Minibinder variants against a DsrE family protein

A proline on a surface loop was the most distinctive residue of the site, lying where two helices of a 64-residue minibinder met the target, a DsrE family protein from Pseudomonadota. All structures and binding outcomes here were computed, and none was tested by experiment.

Target sequence: MLRHYLLGLTATILMYSTAHAQERAVAVPSFGDIAPIDGSAEQPDPDLRYRVVFSITEAAPPGEVNRSLEKVARYLNLLASGGVLPEAANIVAVVHGPATPIVANISNNPNLSLIAALQDAGVTIAICSQAMHRAQLNADDLAPNVRIDASALTTLTNLQLRGWAVVYD

Starting binder: MSPEEKEQEKQDRLNYLYMKYAHDYFMKGKPSKEEREKFEEAFVKFAKDSGSPKILKAAYELYP

A model of the two together, with the target as the first chain:
Amino acid sequence: MLRHYLLGLTATILMYSTAHAQERAVAVPSFGDIAPIDGSAEQPDPDLRYRVVFSITEAAPPGEVNRSLEKVARYLNLLASGGVLPEAANIVAVVHGPATPIVANISNNPNLSLIAALQDAGVTIAICSQAMHRAQLNADDLAPNVRIDASALTTLTNLQLRGWAVVYD
Amino acid sequence: MSPEEKEQEKQDRLNYLYMKYAHDYFMKGKPSKEEREKFEEAFVKFAKDSGSPKILKAAYELYP
Repeated sequence: MLRHYLLGLTATILMYSTAHAQERAVAVPSFGDIAPIDGSAEQPDPDLRYRVVFSITEAAPPGEVNRSLEKVARYLNLLASGGVLPEAANIVAVVHGPATPIVANISNNPNLSLIAALQDAGVTIAICSQAMHRAQLNADDLAPNVRIDASALTTLTNLQLRGWAVVYD
Repeated sequence: MSPEEKEQEKQDRLNYLYMKYAHDYFMKGKPSKEEREKFEEAFVKFAKDSGSPKILKAAYELYP
């Protein structure tokens, strides 16, 4: 009698675990596609507290999705595939330098949908105010919910001094 | 000015700033001939996709 309960519980747990593993979490469905990571080293680690700032400076040809910004989506999808959900990560992407115009609210800007998708996944998208002024962008020219930071320099240094990792493009 | 005309003027301003800023940065990188040709194709396509004759004219002025 007790043996049948234990076998049934084991089978239920195994089936649940198998089904759960086949339903991989995808943090950003439309961007940042990944290949499977099974068997590789340096996989996402659920015991780490992911606090990461991405410095986004690379320009793209007009009308193209910015590769550096799309890498943030790939990073979130990698973390999710390894069991680190977007809610458990703290991600900032600060846009400055030549990349500055990618946050402009231009109707044919393909980065608008990428920005929205990253924000839906909990990413903070920030623009360097010094870069804004140089590019002659006003606050009402920006994509929705973009944070205006005093400078990408202080964003990067403040977060690193607080223990955040940095990824440069 | 109608709301539609105000929005078009804003879009034209932002499109011009985007193109000029990207162009000036790209040229500072001293691109190869092949890189220039690829960038110019994307630049003109972007201007055509804007639907603005003003922006298309601006694109050709940057690449005479």

That proline, target Pro62, was surrounded by binder Tyr18 from helix 1 and Phe39, Phe43 and Phe46 from helix 2. Helix 1 also ran across the target segments from Gly97 to Ser107 and from Ala135 to Asp141. Each step mutated the running best, initially the starting binder, and was compared with it.

Step 1. Y60K replaced binder Tyr60, a helix 3 residue with no lasting target contact. With Y60K in place, predicted binding was about the same as for the running best, and the mutation was not kept. Lys60 did not engage the target either, which probably explained why exchanging a ring for a charge mattered so little.

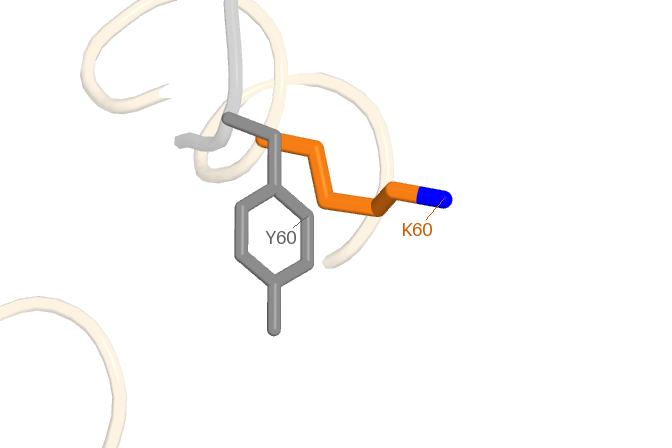
Y60K, with the old side chain in gray and the new in orange; target residues, blue in the close-ups, were too distant to be drawn here. These views use one predicted model apiece and draw its polar contacts as dashes; the text counts only contacts that most of the models share.

Step 2. L17Y altered helix 1, where binder Leu17 rested against target Gln136. My guess from the model was that L17Y weakened binding, so leucine stayed. Tyr17 still lay against Gln136 and added a hydrogen bond to it, so the contacts did not explain the loss. Possibly the rigid ring fitted less well, and the new bond merely replaced one to water.

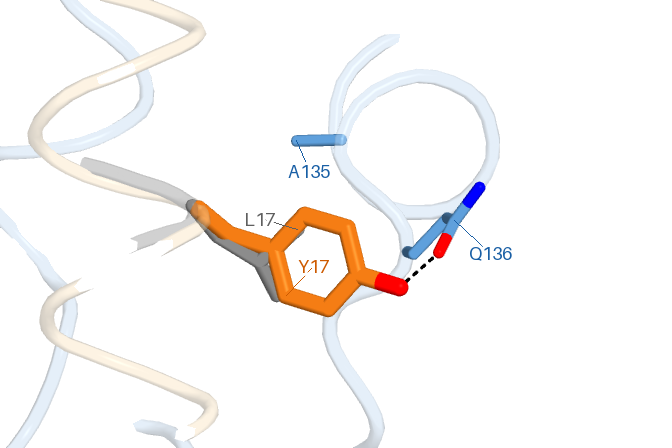
L17Y beside target Ala135 and Gln136.

Step 3. F43T put a small polar residue in helix 2, where binder Phe43 leaned on target Pro62. Under F43T, predicted affinity went up sharply, and this variant became the running best. Thr43 only grazed Pro62, but binder Ala22 now met that proline, Phe46 reached target Ile106, and Asn15 hydrogen-bonded to target Asn108. I inferred that the bulky ring had kept both helices from settling onto the target.

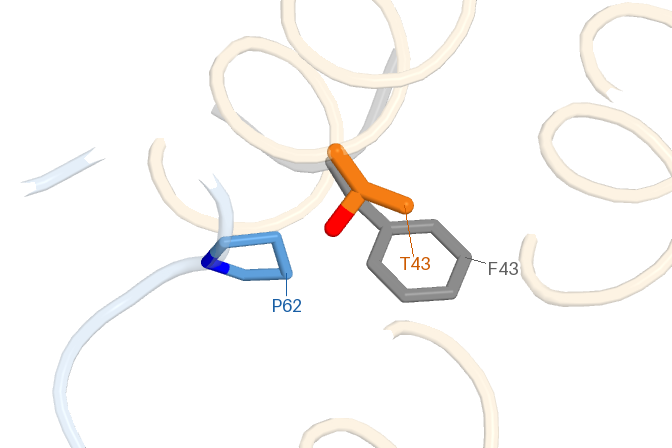
F43T beside target Pro62.

Step 4. L17P and F39W changed binder Leu17, next to target Gln136, and helix 2 residue Phe39, which covered target Pro61 and Pro62. With both in place, modelled binding was far weaker than for the running best, and neither was kept. Trp39 extended its reach to target Ala59 and Ala60, but Pro17 merely brushed target Ala135, and binder Asn15 lost its bond to Asn108. Proline lacks the amide hydrogen that a helix needs, making it the likelier cause, although the two mutations were not separated.

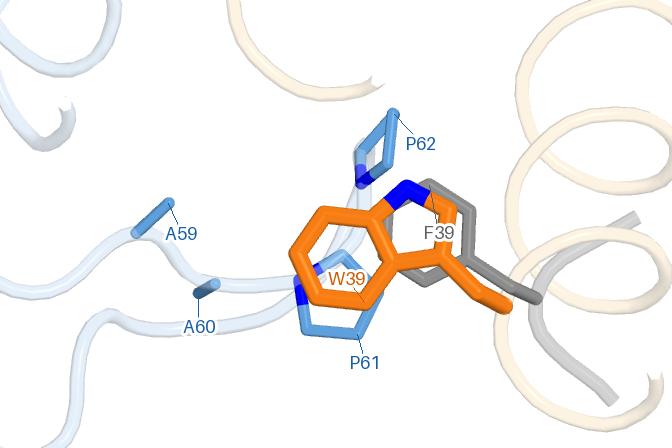
F39W with target Ala59, Ala60, Pro61 and Pro62.

Step 5. F46S and D49T both fell in helix 2. Binder Phe46 touched target Pro62, Gly63, Ile106 and Asn108, and its backbone bonded to Asn108, which binder Asp49 scarcely reached. My reading of the prediction was that the pair left binding essentially unchanged, and the running best stood. Ser46 retained Pro62 and the backbone bond, while Thr49 hydrogen-bonded to Asn108. Binder Gln11 gained a bond to target Ser107, and Tyr18 engaged target Pro61 and the Ala60 backbone, but binder Asn15 and Ala22 let go of Asn108 and Pro62. New polar contacts may have offset the lost aromatic surface.

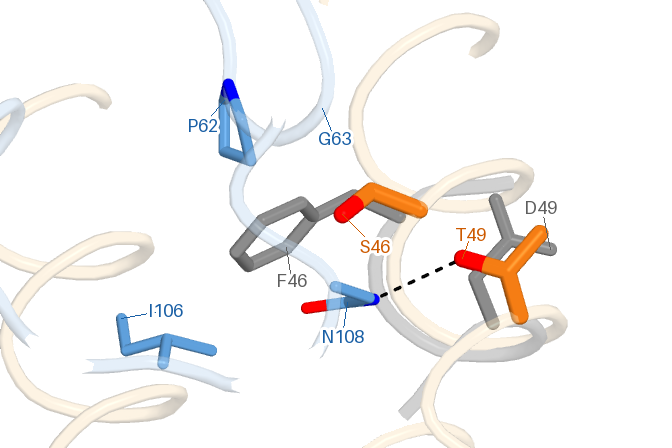
F46S and D49T with target Pro62, Gly63, Ile106 and Asn108.

Step 6. L17F and F46I put a ring at binder Leu17, beside target Gln136, and removed the Phe46 ring that spanned the target's Pro62 and Ile106 loops. Under these mutations, computed affinity fell steeply, and both were dropped. Ile46 held only Pro62, while Phe17 moved to target Pro101, Ala135 and Leu137. Binder Tyr25 and Phe26 gained contacts around target Ala59, but Tyr21 lost target Thr100 and Ala135, and Gln11 lost its bond to the Ser107 backbone. This suggested that helix 1 had shifted, through either mutation or both.

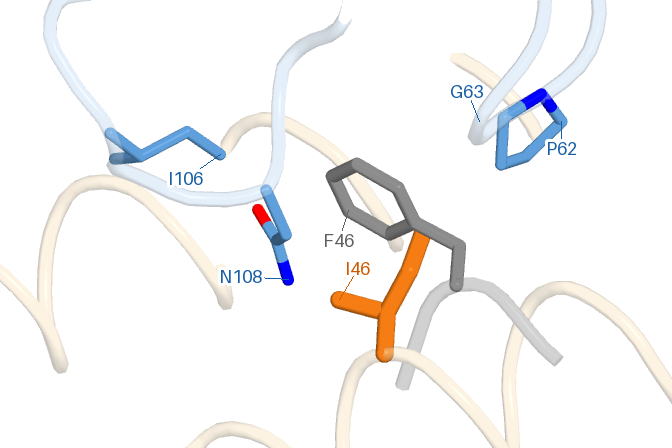
F46I with target Pro62, Gly63, Ile106 and Asn108.

Step 7. L14W and F46Y enlarged binder Leu14, on helix 1 between target Ile106 and Asp141, and the loop-spanning Phe46. With the pair in place, predicted binding was weaker than for the running best, which was retained. Trp14 added target Leu137, and Tyr46 bonded to Asn108 but left Ile106. Binder Leu17 slid from Gln136 to Pro101 and Ala135, while Lys10 and Gln11 lost their bonds to the target backbone at Asp140 and Asn105. The extra bulk may have displaced those polar anchors.

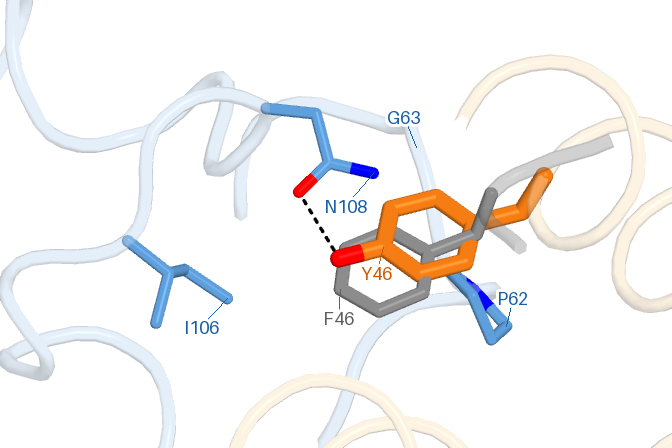
F46Y with target Pro62, Gly63, Ile106 and Asn108.

Step 8. K10I and A42L replaced binder Lys10, which bonded from helix 1 to the backbone of target Asp140, and Ala42, a helix 2 residue at the fringe of target Pro61 and Pro62. My guess from the computation was that they greatly weakened binding, and neither was carried forward. The variant could not be placed reliably on the target, so its contacts were unknown. Loss of the lysine's bond and crowding at the prolines were both plausible causes.

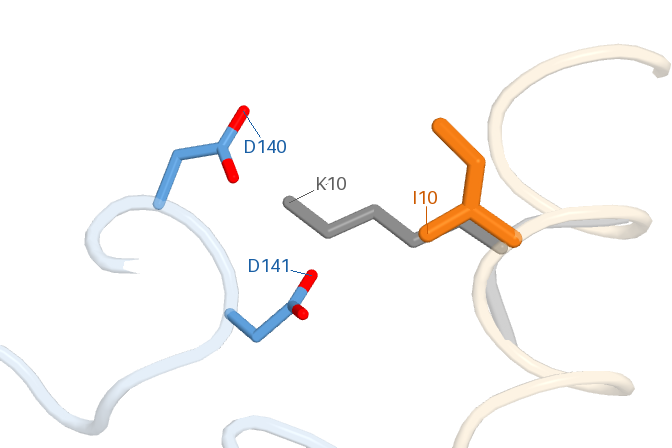
K10I, laid onto the earlier design's pose, with target Asp140 and Asp141.

Step 9. Y21L and Y25Q removed two rings from helix 1. Binder Tyr21 bonded to the backbone of target Gly97 and contacted Pro98, Thr100, Pro101 and Ala135, while Tyr25 lay on Pro98. Under the pair, predicted affinity held about steady, and the running best was unchanged. Leu21 kept Pro101 and Ala135, Gln25 kept Pro98, and binder Leu17 parted from Gln136. This end of the helix apparently tolerated smaller side chains that preserved some of the packing.

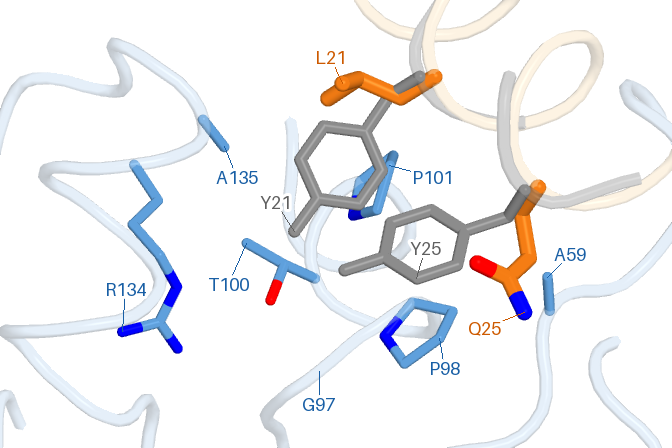
Y21L and Y25Q with target residues including Gly97, Pro98, Thr100, Pro101 and Ala135.

Step 10. R13S and T43N changed binder Arg13, whose salt bridge joined helix 1 to target Asp141, and Thr43, at the edge of target Pro62. With both in place, modelled binding was weaker than for the running best, and they were set aside. Ser13 had no stable partner, and Asn43 only skimmed Pro62. Binder Leu17 and Tyr25 picked up target Leu137 and Ala59, whereas Tyr21 lost Thr100 and Phe46 lost Ile106. The cost could have come from shortening residue 13 or reshaping residue 43; serine and asparagine are also modest helix formers.

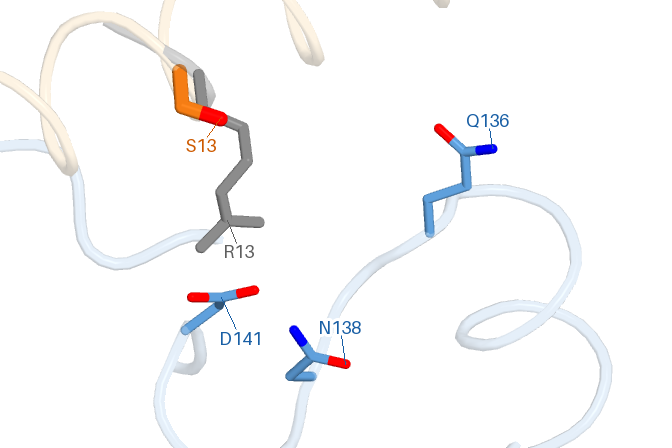
R13S with target Gln136, Asn138 and Asp141.

Step 11. N15V and Y25Q altered two helix 1 residues, Asn15, bonded to target Asn108, and Tyr25, resting on target Pro98. My guess was that they left predicted binding about where it was, and neither was adopted. Val15 exchanged the hydrogen bond for nonpolar contact with target Ile106, perhaps an even trade. Gln25 again stayed against Pro98.

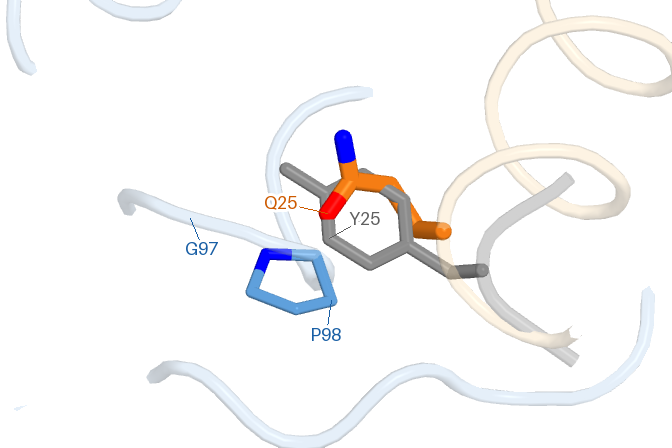
Y25Q beside target Gly97 and Pro98.

Step 12. Q11F replaced binder Gln11 in helix 1, which bonded to the target backbone at Asn105 and Ser107 and lay against Ile106. Under Q11F, computed affinity dropped a long way, so glutamine stayed. No trustworthy bound arrangement emerged. A phenyl ring cannot reproduce an amide's hydrogen bonds, and it probably left the loop's backbone groups without partners.

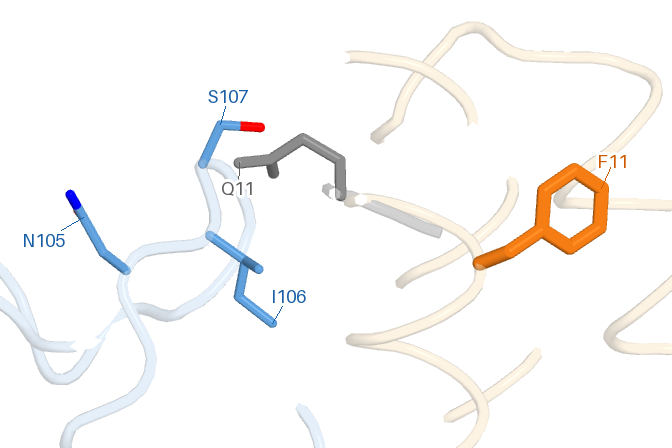
Q11F, laid onto the earlier design's pose, with target Asn105, Ile106 and Ser107.

Step 13. L17Y and S50Q changed binder Leu17, against target Gln136, and helix 2 residue Ser50, just within reach of target Asn108. With these in place, predicted binding was much weaker than for the running best, and both were discarded. Tyr17 again bonded to Gln136, and Gln50 made only glancing contact with target Ile106, Ser107 and Asn108. Binder Gln11 gained a bond to Ser107, but Asn15, Tyr21 and Phe46 lost target Asn108, Thr100 and Ile106, respectively. Since L17Y alone had cost less, the longer residue at position 50 probably added to the damage.

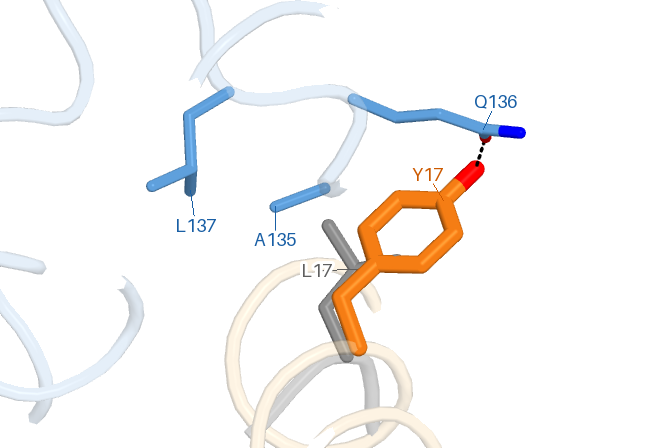
L17Y with target Ala135, Gln136 and Leu137.

Step 14. Y18L and Y25I made two helix 1 tyrosines aliphatic. Binder Tyr18 sat among target Pro62, Pro101, Ile102 and Ile106, and Tyr25 touched Pro98. My reading of the model was that the pair weakened binding severely, and it was not kept. Leu18 reached only Pro62 and Pro101, while Ile25 met Ala59 and Pro98. Binder Leu17 lost Gln136, and Tyr21 lost Thr100. Because position 25 had tolerated glutamine, I suspected the unfilled space at position 18, though no variant isolated it.

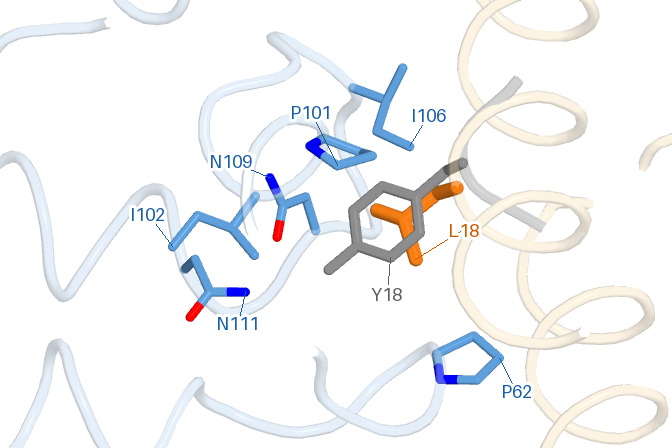
Y18L with target residues including Pro62, Pro101, Ile102 and Ile106.

Step 15. N15Y and F39M replaced binder Asn15, the partner of target Asn108, and Phe39, over target Pro61 and Pro62. Under the pair, predicted affinity went up, and the variant became the running best. Tyr15 lay against target Ile106 and hydrogen-bonded to Ser107 and to both the side chain and backbone of Asn108. Met39 touched only Pro61. Binder Asp49 took over the Asn108 contacts from Phe46, and Gln11 gained a bond to Ser107. Tyrosine's ring and hydroxyl seemed well suited to this partly nonpolar, partly polar loop, but its contribution could not be separated from that of Met39.

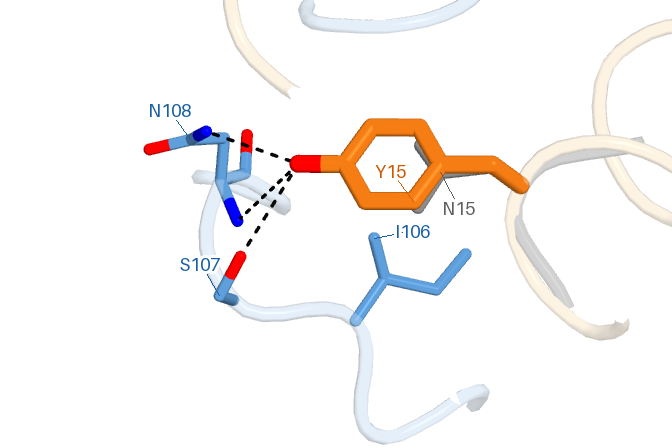
N15Y with target Ile106, Ser107 and Asn108.

Step 16. T43S removed a methyl group from binder Thr43, which hardly met target Pro62. With T43S in place, expected binding was about the same as for the running best, so threonine remained. Ser43 was equally marginal to the interface, consistent with a position where small size mattered more than direct contact.

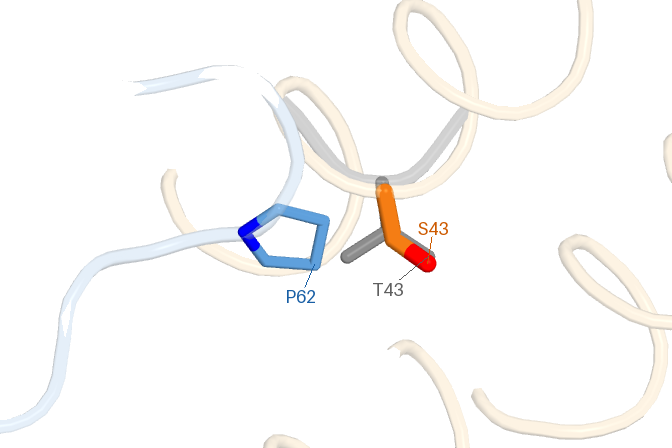
T43S beside target Pro62.

Step 17. R13M took the charge from binder Arg13, the salt-bridge partner of target Asp141. My guess from the prediction was that R13M left binding roughly unchanged, and arginine was retained. Met13 only brushed Asp141, but binder Lys10 formed a salt bridge to it instead. The lysine may have compensated, something not seen with Ser13 in step 10.

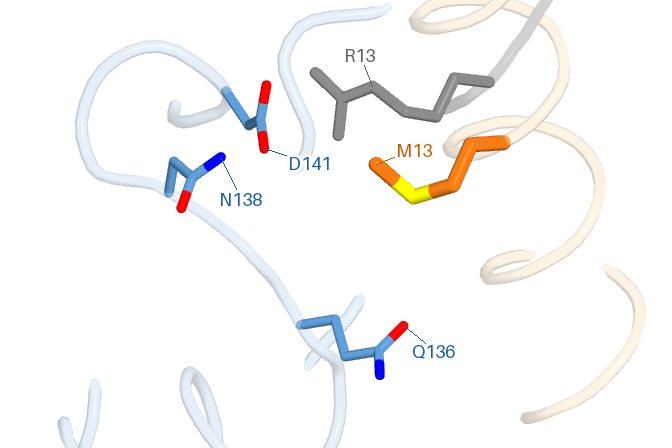
R13M with target Gln136, Asn138 and Asp141.

The best design overall carried F43T, N15Y and F39M. It was predicted to bind far better than the starting binder, and its interface was modelled with confidence.

Final binder: MSPEEKEQEKQDRLYYLYMKYAHDYFMKGKPSKEEREKMEEATVKFAKDSGSPKILKAAYELYP

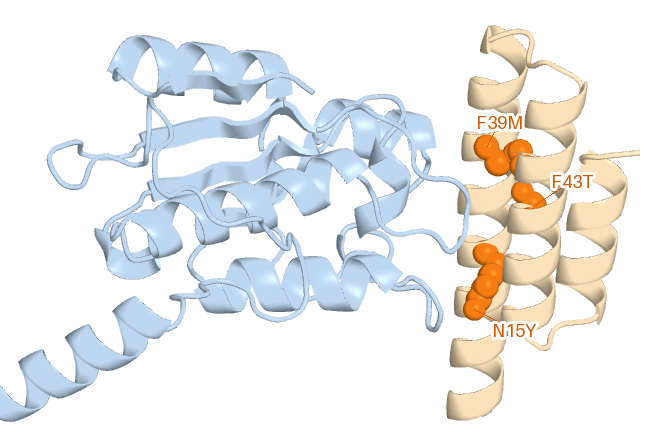
The final complex, with the target in pale blue, the binder in pale orange, and the side chains changed by N15Y, F39M and F43T as orange spheres.

The predictions favored a binder whose first helix carried most of the interface. At the target loop from Asn105 to Asn108, that meant a hydrogen-bonding amide at binder position 11 and, in the best design, a tyrosine at 15. They also favored leucines at 14 and 17, an aromatic ring at 18 between target Pro62 and Ile106, and a lysine at 10 near target Asp140 and Asp141, although the evidence for 10, 14, 15 and 18 came from paired mutations. Position 13 accepted a long side chain with or without charge, and positions 21 and 25 tolerated leucine and glutamine.

On helix 2, the clearest predicted preference was for a small residue, threonine or serine, at position 43 beside target Pro62. Met39 and Phe46 supplied nonpolar cover for that loop, though serine at 46 was tolerated alongside Thr49. The models argued against aromatic rings at 11, 17 and 43 and, less directly, against proline within helix 1 and added bulk at 14, 42 or 50.